Client: What surface of the target does this antibody cover?

Consultant: The target is a bacterial cytoplasmic protein, and the antibody Fv lies mainly across its helices and loops. The surface is rich in charged residues, especially glutamates, with nonpolar patches between them. Every binding effect described here is predicted from computed structures, not measured.

Client: Here is the target sequence: MSTQKYALFAFNGDPMCFIHVLLNGIEFKEKGHEVQIIMEGSATKLVRDLNGEGSTPSHTMYRKAREMGLIAGACKACSNQMGVLEDVKEQEIPFRDEMHGHPSIPQFREEGWEVITF

And the starting antibody: VH: QVQLVESGGGVVRPGRSLRLSCAASGFDISAPIKNWVRQAPGKGLEWVAYIGGRREEKYYRDSVKGRFTISRDDSKNTLYLQMNSLRTEDTAVYYCARRGQRYDSRTRTFSFNEVWGLGTTVTVSS VL: DIVMTQSPLSLSVTPGEPASISCRSSQSVLDEVGFSWLDWYLQKPGHSPQLLIYLVDLRFSGVPDRFSGSGSGTEYTLKISRVEAEDVGVYYCMQRVQAPRTFGQGTKLEIK

Here is the predicted structure of the unmutated complex.
């Protein structure tokens, strides 16, 4: 059984799309893989929208993913554009800005991550 | 490194009030402090109060509801517990606790982080 | 309130031997998606509590792999595969599926 490294990039801020990022991230982690979910594009807004003690499945799954350490980065430029810089900071999610203010997918590949975009 | 320090404990008579504070050293406000837990002498742990994130949902154990108020100053990441109408059964060490993530930039990994303070002693006796 | 009941309340263990602590909840600690919100703590003599296991089976950073958690629904177990002297203290389970968050009464672990 070989451990793999998966970087899941969430671009779409629709919770219906994002729940699949959470589902796959949790399952990869449960199967013994390393997982990082990177919040990008309009999905950065979900850092604010899904935070808290809400009872919807999306809130619950986001909370679980957070506590499993899966929410591993957020695009700084996109977080600024979506007005969520303080939410990202409060949740101790590191900003990614290494490529002109954005996460660098080539850098993830160079570091051995399999990249999946949603 | 985040370190939590509780203050405001003391010895008081029943019916009096105390206000507990809990703050992070170094003014790191990136993860809010959310919990008060107490431990009576020689007894187990007992959750007292919780304050939710920015929505400020507040939860209390039944035995303190109506007498205790949890609050937070977000600008200082300081958690408070206002304790009114104190009773002898409130005698305990009071801890604050914070949950957050710890990111190791060298390994690019996260770990779930939970930090407890050292506690402040409240003694309610006639 | 969800009542958390631990057994045994006290353990005396020879170094190198296994230990097992069980925690039963008065109602399910599964959320509506099916996740269990159960943590384990150790309070060493004279210290604040420290997290050992969270979300049933995830080891907190720095916790040795001889500690493991399992369970579902209303029954949960903490196991120590080989007890060491540093494991002395009181172990608590805690549920956080609903308010008020509640702890078990504690299990004191001592070395024979």
């Amino acid at each position: 059984m070989s451990t793999q490294k998966y970087a899941l990039f969430a671009f779409n801020g629709d919770p219906m799309c994002f729940i699949h990022v959470l589902l796959n991230g949790i399952e990869f982690k449960e199967k013994g893989h390393e997982v990082q979910i990177i919040m990008e594009g309009s999905a950065t807004k979900l850092v604010r929208d899904l935070n808290g003690e809400g009872s919807t499945p999306s809130h619950t799954m986001y909370r679980k993913a957070r506590e499993m350490g899966l929410i591993a980065g957020a695009c700084k430029a996109c977080s600024n554009q979506m007005g969520v810089l303080e939410d990202v900071k409060e949740q101790e999610i590191p900003f990614r800005d290494e490529m002109h203010g954005h996460p660098s997918i080539p850098q993830f590949r160079e570091e051995g991550w399999e990249v999946i975009t949603f | 490194q985040v370190q939590l320090v509780e203050s405001g404990g003391g010895v008081v008579r029943p019916g009096r009030s105390l206000r507990l504070s809990c703050a992070a050293s170094g003014f790191d406000i990136s993860a809010p402090i959310k919990n008060w837990v107490r431990q009576a002498p020689g007894k187990g742990l007992e959750w007292v109060a919780y304050i939710g994130g920015r929505r400020e949902e507040k939860y209390y154990r039944d035995s303190v509801k109506g007498r205790f108020t949890i609050s937070r100053d977000d600008s200082k990441n300081t958690l408070y517990l206002q304790m009114n109408s104190l009773r002898t059964e409130d005698t305990a060490v009071y801890y604050c606790a914070r949950r957050g993530q710890r990111y190791d930039s060298r390994t690019r990994t996260f770990s779930f982080n939970e930090v407890w303070g050292l506690g402040t002693t409240v003694t309610v006796s006639s | 309130d969800i009542v958390m009941t631990q057994s045994p309340l006290s353990l005396s263990v020879t170094p190198g031997e296994p230990a097992s602590i069980s925690c039963r909840s008065s109602q399910s600690v599964l959320d509506e998606v099916g996740f269990s919100w159960l943590d384990w703590y150790l309070q060493k003599p004279g210290h604040s509590p420290q997290l050992l296991i969270y979300l049933v089976d995830l080891r907190f950073s720095g916790v040795p792999d001889r500690f493991s958690g399992s369970g579902s629904g209303t029954e949960y177990t903490l196991k120590i595969s080989r007890v060491e002297a540093e494991d002395v203290g009181v172990y608590y389970c805690m549920q956080r599926v609903q308010a008020p968050r509640t702890f078990g009464q504690g299990t004191k672990l001592e070395i024979k």

Consultant: H: and L: mark the antibody's heavy and light chains, and residues without a prefix belong to the target. Numbering is sequential along each chain. Each mutant is compared with the parent sequence, meaning the best design so far.

Client: What does L:Asp31→Pro do?

Consultant: Predicted binding is sharply reduced. The aspartate in CDR-L1 rests against Thr60, while the mutant cannot be placed reliably on the target. Proline restricts the backbone and removes its amide hydrogen, so it may distort this loop.

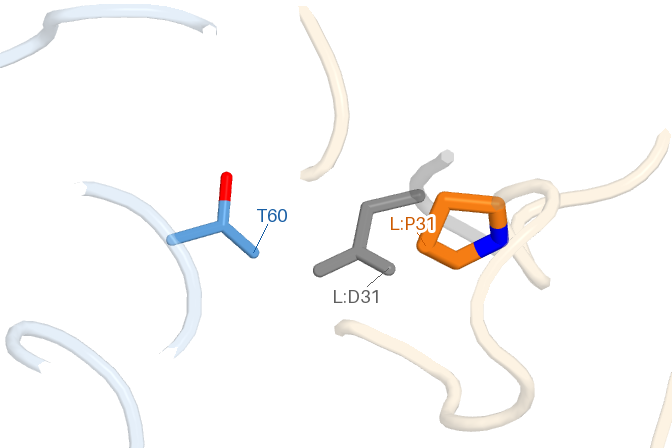
L:Asp31→Pro is overlaid on the parent's pose near Thr60, with the old side chain gray, the new one orange and the target blue. Only one of the repeated predictions is pictured each time, with dashes for its possible hydrogen bonds; the text counts only contacts that most of the models share.

Client: And H:Arg54→Ser, in CDR-H2?

Consultant: That mutant underperforms in silico. The arginine lies against Asp87 and forms a salt bridge with it. Serine is short and uncharged, so it probably cannot replace that pairing, though the mutant's binding geometry is uncertain.

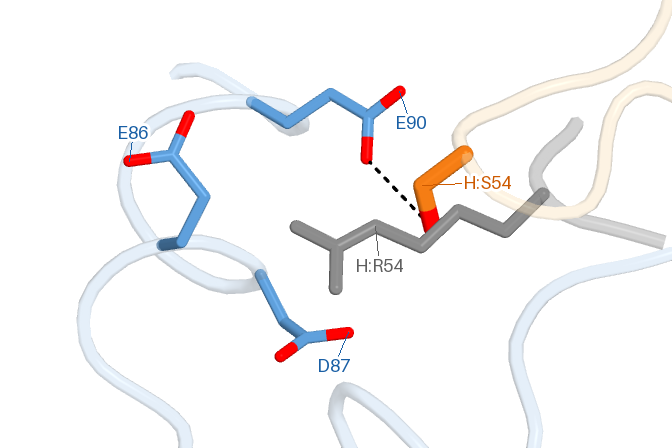
H:Arg54→Ser is shown with Glu86, Asp87 and Glu90.

Client: How does H:Phe110→Val fare?

Consultant: Predicted affinity rises substantially, and this becomes the parent sequence. Both side chains sit in CDR-H3 against Gly69, Ala72 and Pro94, suggesting that compact valine fits this patch more comfortably than a ring. Elsewhere, H:Gln101 gains a hydrogen bond to the Glu92 backbone, and H:Arg54 loses its packing against Asp87.

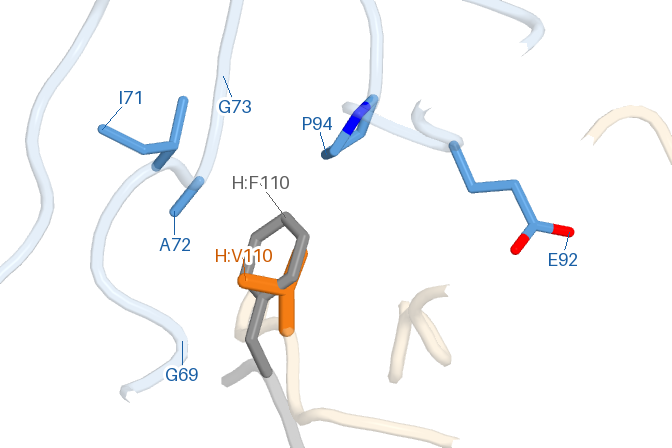
H:Phe110→Val appears beside Gly69, Ala72 and Pro94.

Client: What about H:Arg108→Tyr in the same loop?

Consultant: The predicted effect is negative. Arginine forms salt bridges with Glu98 and Glu111, despite sitting near the target's positive Arg96. Tyrosine leans on Arg96 and keeps a backbone hydrogen bond to Gln36, but loses the bridges and the backbone bond to Arg96. Packing apparently does not repay those losses.

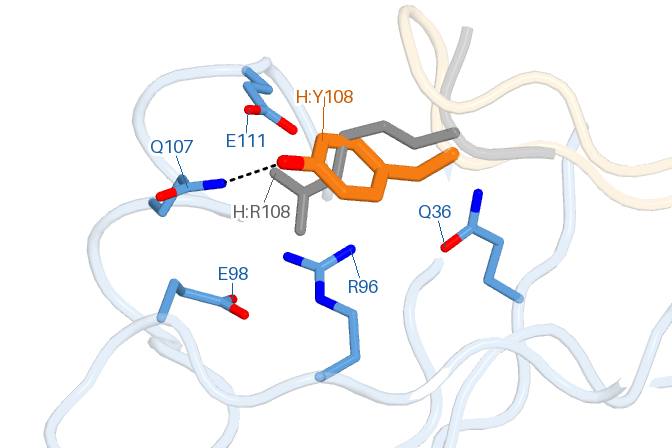
H:Arg108→Tyr is drawn with Gln36, Arg96, Glu98 and Glu111.

Client: Does H:Ile29→Thr change anything?

Consultant: Predicted binding is essentially unchanged, so isoleucine stays. This CDR-H1 residue only grazes Glu92, and threonine makes no lasting contact, so there seems little to lose.

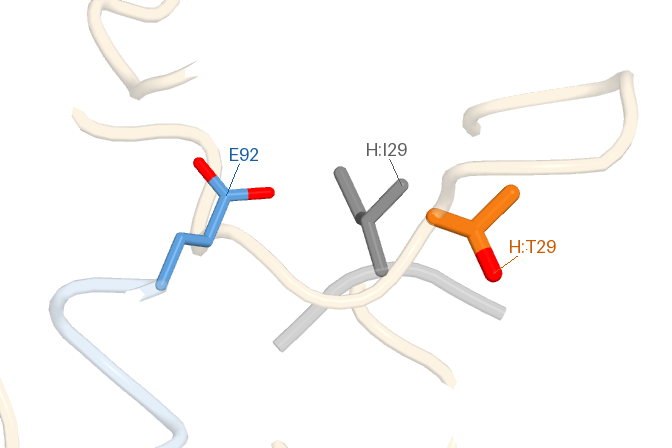
H:Ile29→Thr is shown near Glu92.

Client: Suppose H:Arg108→Phe, H:Val110→Trp and L:Trp37→Gln come together?

Consultant: The combination is predicted to destabilize the complex severely, and no dependable binding arrangement emerges. It removes the charge that pairs with Glu98 and Glu111, puts a bulky ring where valine sat, and takes away the CDR-L1 tryptophan lying against Arg63 and Lys64. Any of these could contribute.

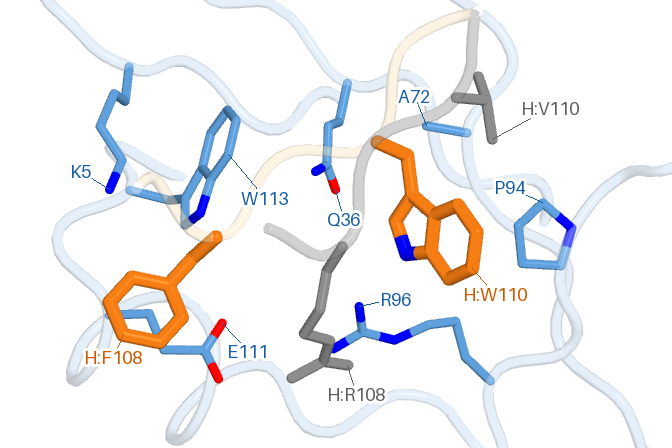
H:Val110→Trp and H:Arg108→Phe appear with Gln36, Ala72, Pro94, Arg96 and Glu111.

Client: What happens with H:Phe112→Leu?

Consultant: It outperforms the parent sequence in silico and is carried forward. Leucine touches Glu67 from CDR-H3, just as phenylalanine does. H:Arg108 gains packing against the target's Gln107 and Phe108, while L:Tyr54 loses its contacts with Glu67. The smaller side chain may let the loop settle better, but the contacts alone do not establish why.

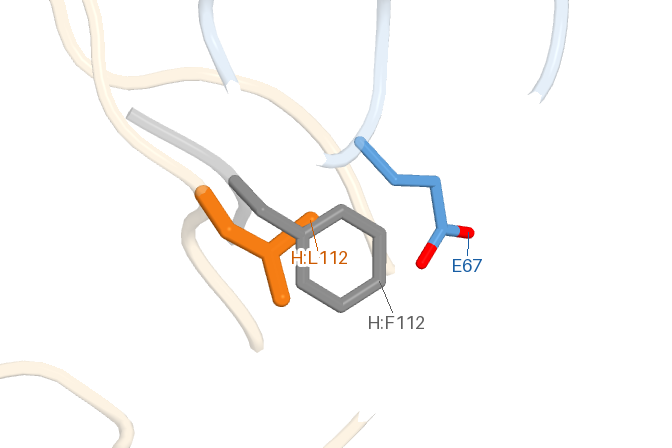
H:Phe112→Leu is drawn beside Glu67.

Client: And L:Arg101→Gly, in CDR-L3?

Consultant: The predicted effect is neutral, and the edit is not kept. The arginine sits close to the like-charged Arg63, whereas glycine has no persistent target contact. Removing that possible repulsion brings no evident benefit.

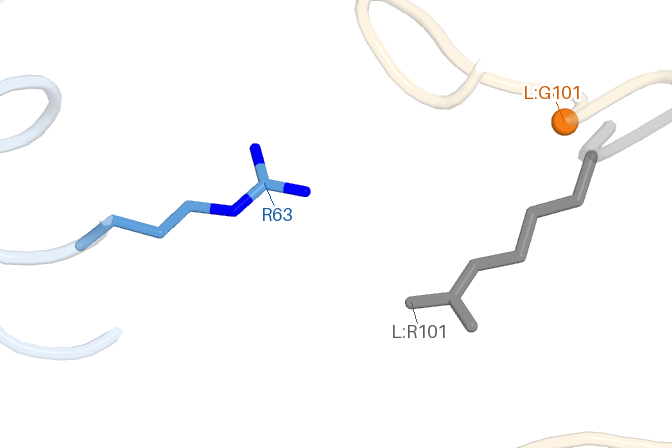
L:Arg101→Gly is shown near Arg63.

Client: How about H:Arg98→Ile, H:Leu112→Tyr and L:Trp37→Val together?

Consultant: Predicted affinity falls steeply. In the parent sequence, H:Arg98 in CDR-H3 pairs with Glu92, H:Leu112 meets Glu67, and L:Trp37 spans Arg63, Lys64 and Glu67. The mutant's placement is too uncertain to read contacts from. Lost charge, a restored ring and reduced tryptophan coverage are all plausible causes that cannot be separated here.

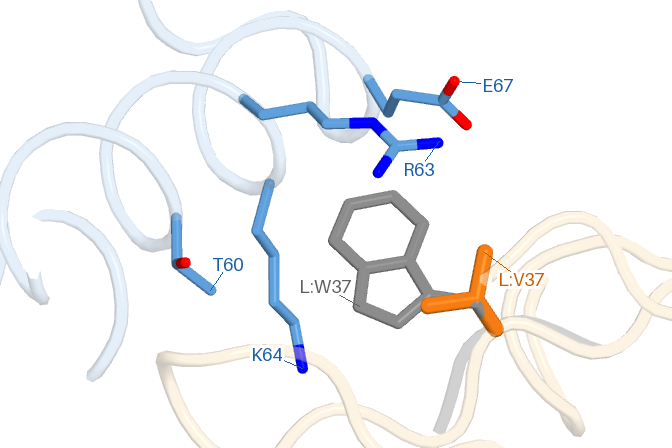
L:Trp37→Val is overlaid on the parent's pose with Thr60, Arg63, Lys64 and Glu67.

Client: What does H:Gln101→Asn do?

Consultant: Predicted affinity holds about level, so the parent sequence stands. The shorter amide keeps the backbone hydrogen bond to Glu92 and adds a bond to the Arg66 backbone. Packing is gained elsewhere at Glu53, Lys64 and Glu67 but lost around H:Arg108, so the changes may cancel.

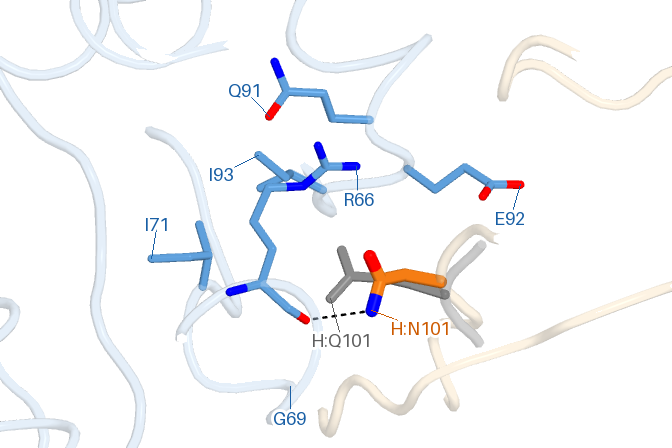
H:Gln101→Asn appears with Arg66, Gly69 and Glu92.

Client: And L:Arg101→Gln?

Consultant: It performs about like the parent sequence in silico and is set aside. Like glycine, glutamine removes the charge near Arg63 without forming a stable contact. That charge pairing appears to cost little.

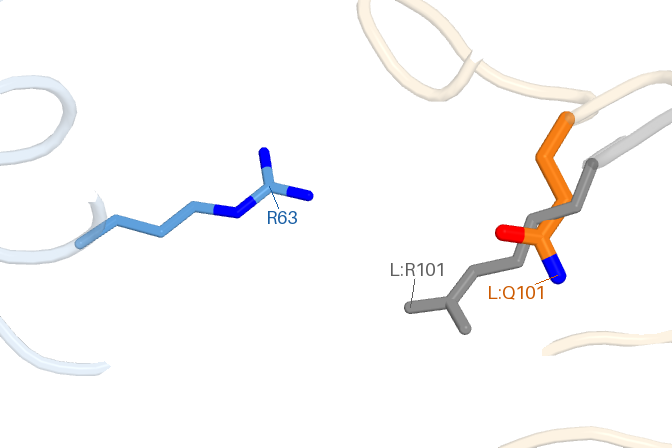
L:Arg101→Gln is drawn near Arg63.

Client: What about L:Glu32→Thr, in CDR-L1?

Consultant: Predicted binding is about the same, and glutamate stays. Its hydrogen bond to Thr60 gives way to a glancing touch between threonine and Ser55. That bond seems dispensable, or is offset as H:Tyr50 and H:Glu57 gain contacts with Glu53.

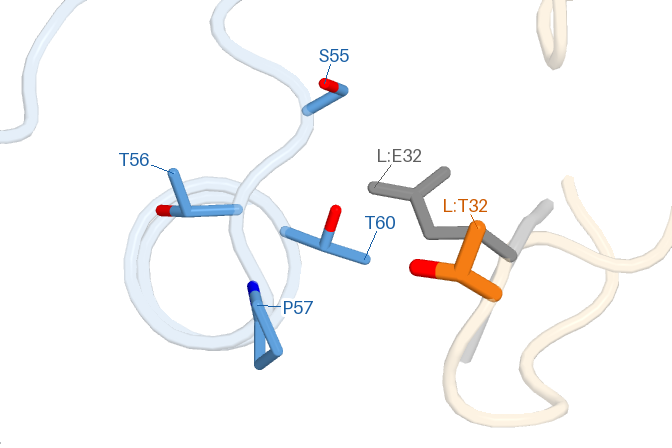
L:Glu32→Thr is shown with Ser55, Thr56, Pro57 and Thr60.

Client: How do H:Gln101→Leu, L:Glu32→Ile and L:Ala99→Phe fare together?

Consultant: Predicted binding is improved, and all three enter the parent sequence. H:Leu101 retains the backbone bond to Glu92 and adds packing against Arg66 and Glu92. L:Ile32 trades the Thr60 hydrogen bond for contact with Pro57. In CDR-L3, L:Phe99 reaches Glu53, where alanine has no regular partner.

Charged side chains have hydrocarbon stems that nonpolar groups can cover, which may explain part of the gain. No single edit can take the credit.

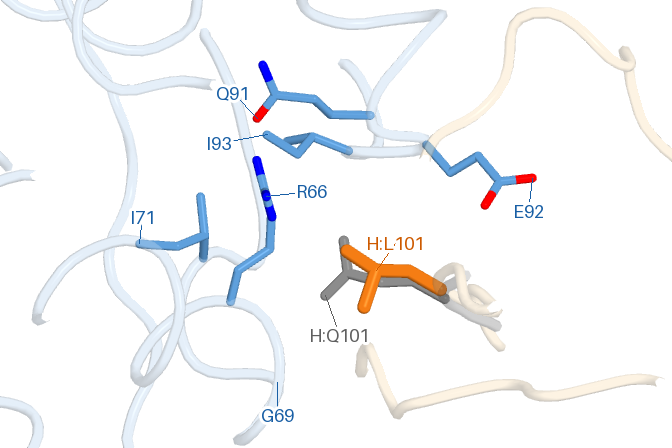
H:Gln101→Leu appears with Arg66, Gly69 and Glu92.

Client: What does H:Arg98→Tyr do?

Consultant: Its predicted effect is negligible, so arginine remains. The salt bridge to Glu92 becomes a hydrogen bond plus packing against the same residue. A positive charge seems optional here if the replacement still engages Glu92.

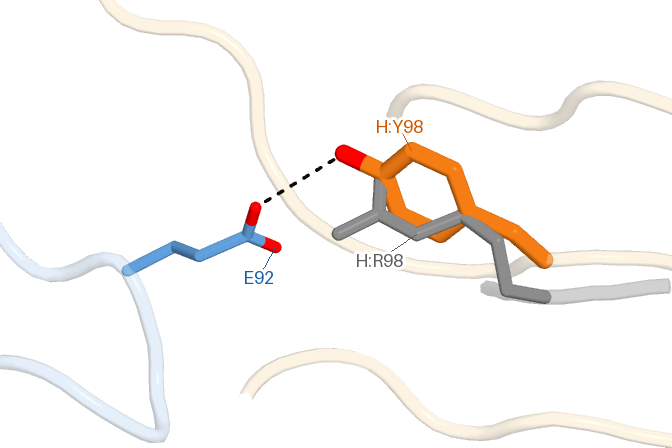
H:Arg98→Tyr is drawn beside Glu92.

Client: And H:Leu101→Phe, H:Arg108→Asn and L:Val33→Leu?

Consultant: This mutant underperforms by a wide margin in silico. H:Asn108 keeps the backbone bond to Gln36 but loses the Arg96 contacts and the bridges to Glu98 and Glu111. H:Phe101 still touches Arg66 but shifts its other packing from Glu92 to Glu67, while L:Leu33 in CDR-L1 meets Pro57 and Met61 as valine does. The lost bridges are a likely contributor, given H:Arg108→Tyr, though the edits are not isolated.

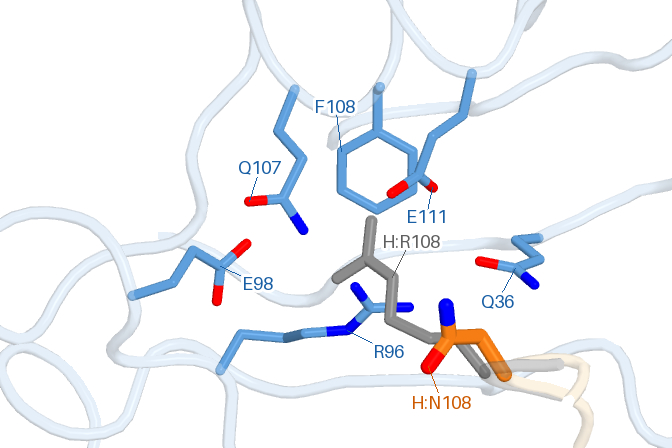
H:Arg108→Asn is shown with Gln36, Arg96, Glu98 and Glu111.

Client: What about H:Glu57→His?

Consultant: Predicted affinity hardly moves, and the edit is not adopted. Glutamate touches Gly52 and Glu53 and bonds to the Glu53 backbone, while histidine holds no steady contact. Its CDR-H2 neighbors may compensate, as H:Glu56 engages Gly52 and H:Arg55 pairs with Asp87.

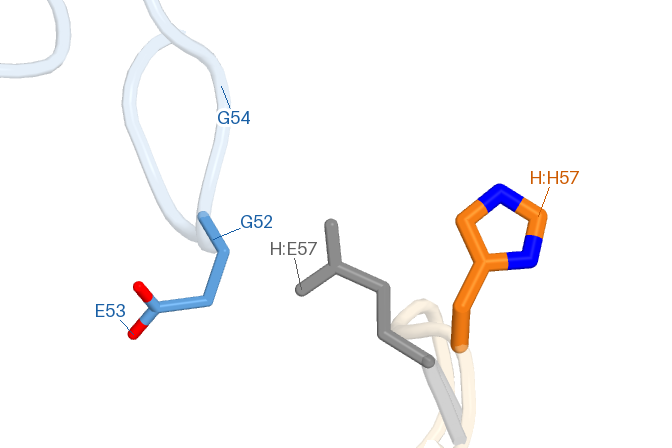
H:Glu57→His appears beside Gly52, Glu53 and Gly54.

Client: How does L:Asp31→Ile fare?

Consultant: It is predicted to destabilize the complex, so aspartate stays. Isoleucine still touches Thr60, but H:Glu57 loses Glu53 and L:Phe35 loses Ile26. Together with the proline result, this suggests that aspartate helps position the loop in a way that simple contact with Thr60 does not.

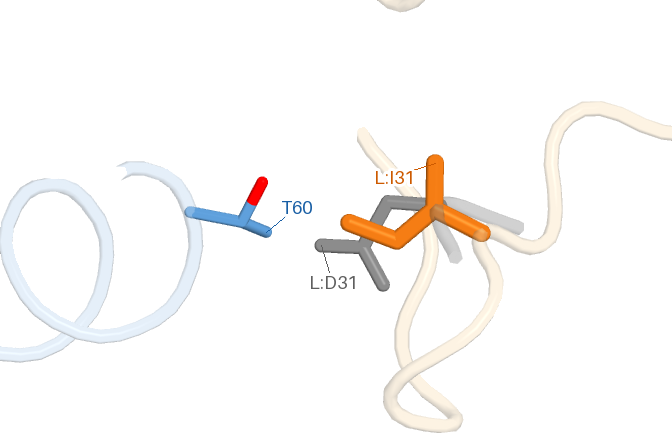
L:Asp31→Ile is drawn beside Thr60.

Client: Which design ranks best overall?

Consultant: The one carrying H:Phe110→Val, H:Phe112→Leu, H:Gln101→Leu, L:Glu32→Ile and L:Ala99→Phe. Its predicted binding is greatly improved over the start, and its interface is modelled with confidence.

Its sequence is: VH: QVQLVESGGGVVRPGRSLRLSCAASGFDISAPIKNWVRQAPGKGLEWVAYIGGRREEKYYRDSVKGRFTISRDDSKNTLYLQMNSLRTEDTAVYYCARRGLRYDSRTRTVSLNEVWGLGTTVTVSS VL: DIVMTQSPLSLSVTPGEPASISCRSSQSVLDIVGFSWLDWYLQKPGHSPQLLIYLVDLRFSGVPDRFSGSGSGTEYTLKISRVEAEDVGVYYCMQRVQFPRTFGQGTKLEIK

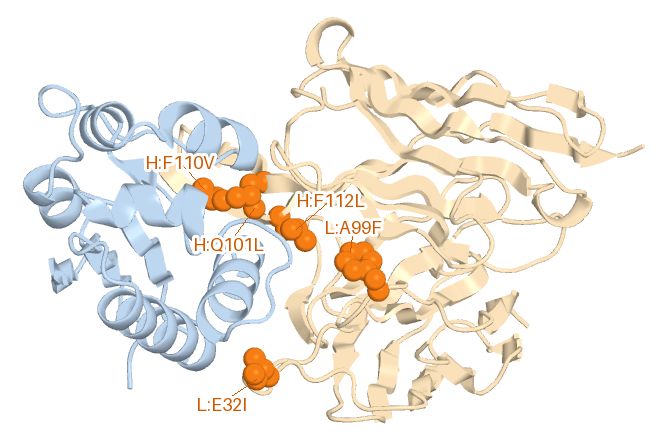
The whole complex shows the target in pale blue and the antibody in pale orange, with side chains that differ from the start as orange spheres.

Client: So what does this target want from a binder?

Consultant: The predictions favor modest aliphatic side chains in CDR-H3: above all H:Val110 against Gly69, Ala72 and Pro94, and also H:Leu112 against Glu67. They favor positive charge where H:Arg108 meets Glu98 and Glu111 and where H:Arg54 meets Asp87, along with L:Asp31 beside Thr60. As a group, the nonpolar H:Leu101, L:Ile32 and L:Phe99 add useful coverage. H:Arg98 can give way to tyrosine, and H:Ile29, H:Glu57 and L:Arg101 tolerate the replacements tried.

They argue against phenylalanine in place of H:Val110 or H:Leu112, uncharged replacements for H:Arg54 or H:Arg108, and proline or isoleucine at L:Asp31. Keeping L:Trp37 over Arg63 and Lys64 also looks prudent, although that evidence comes only from combined edits.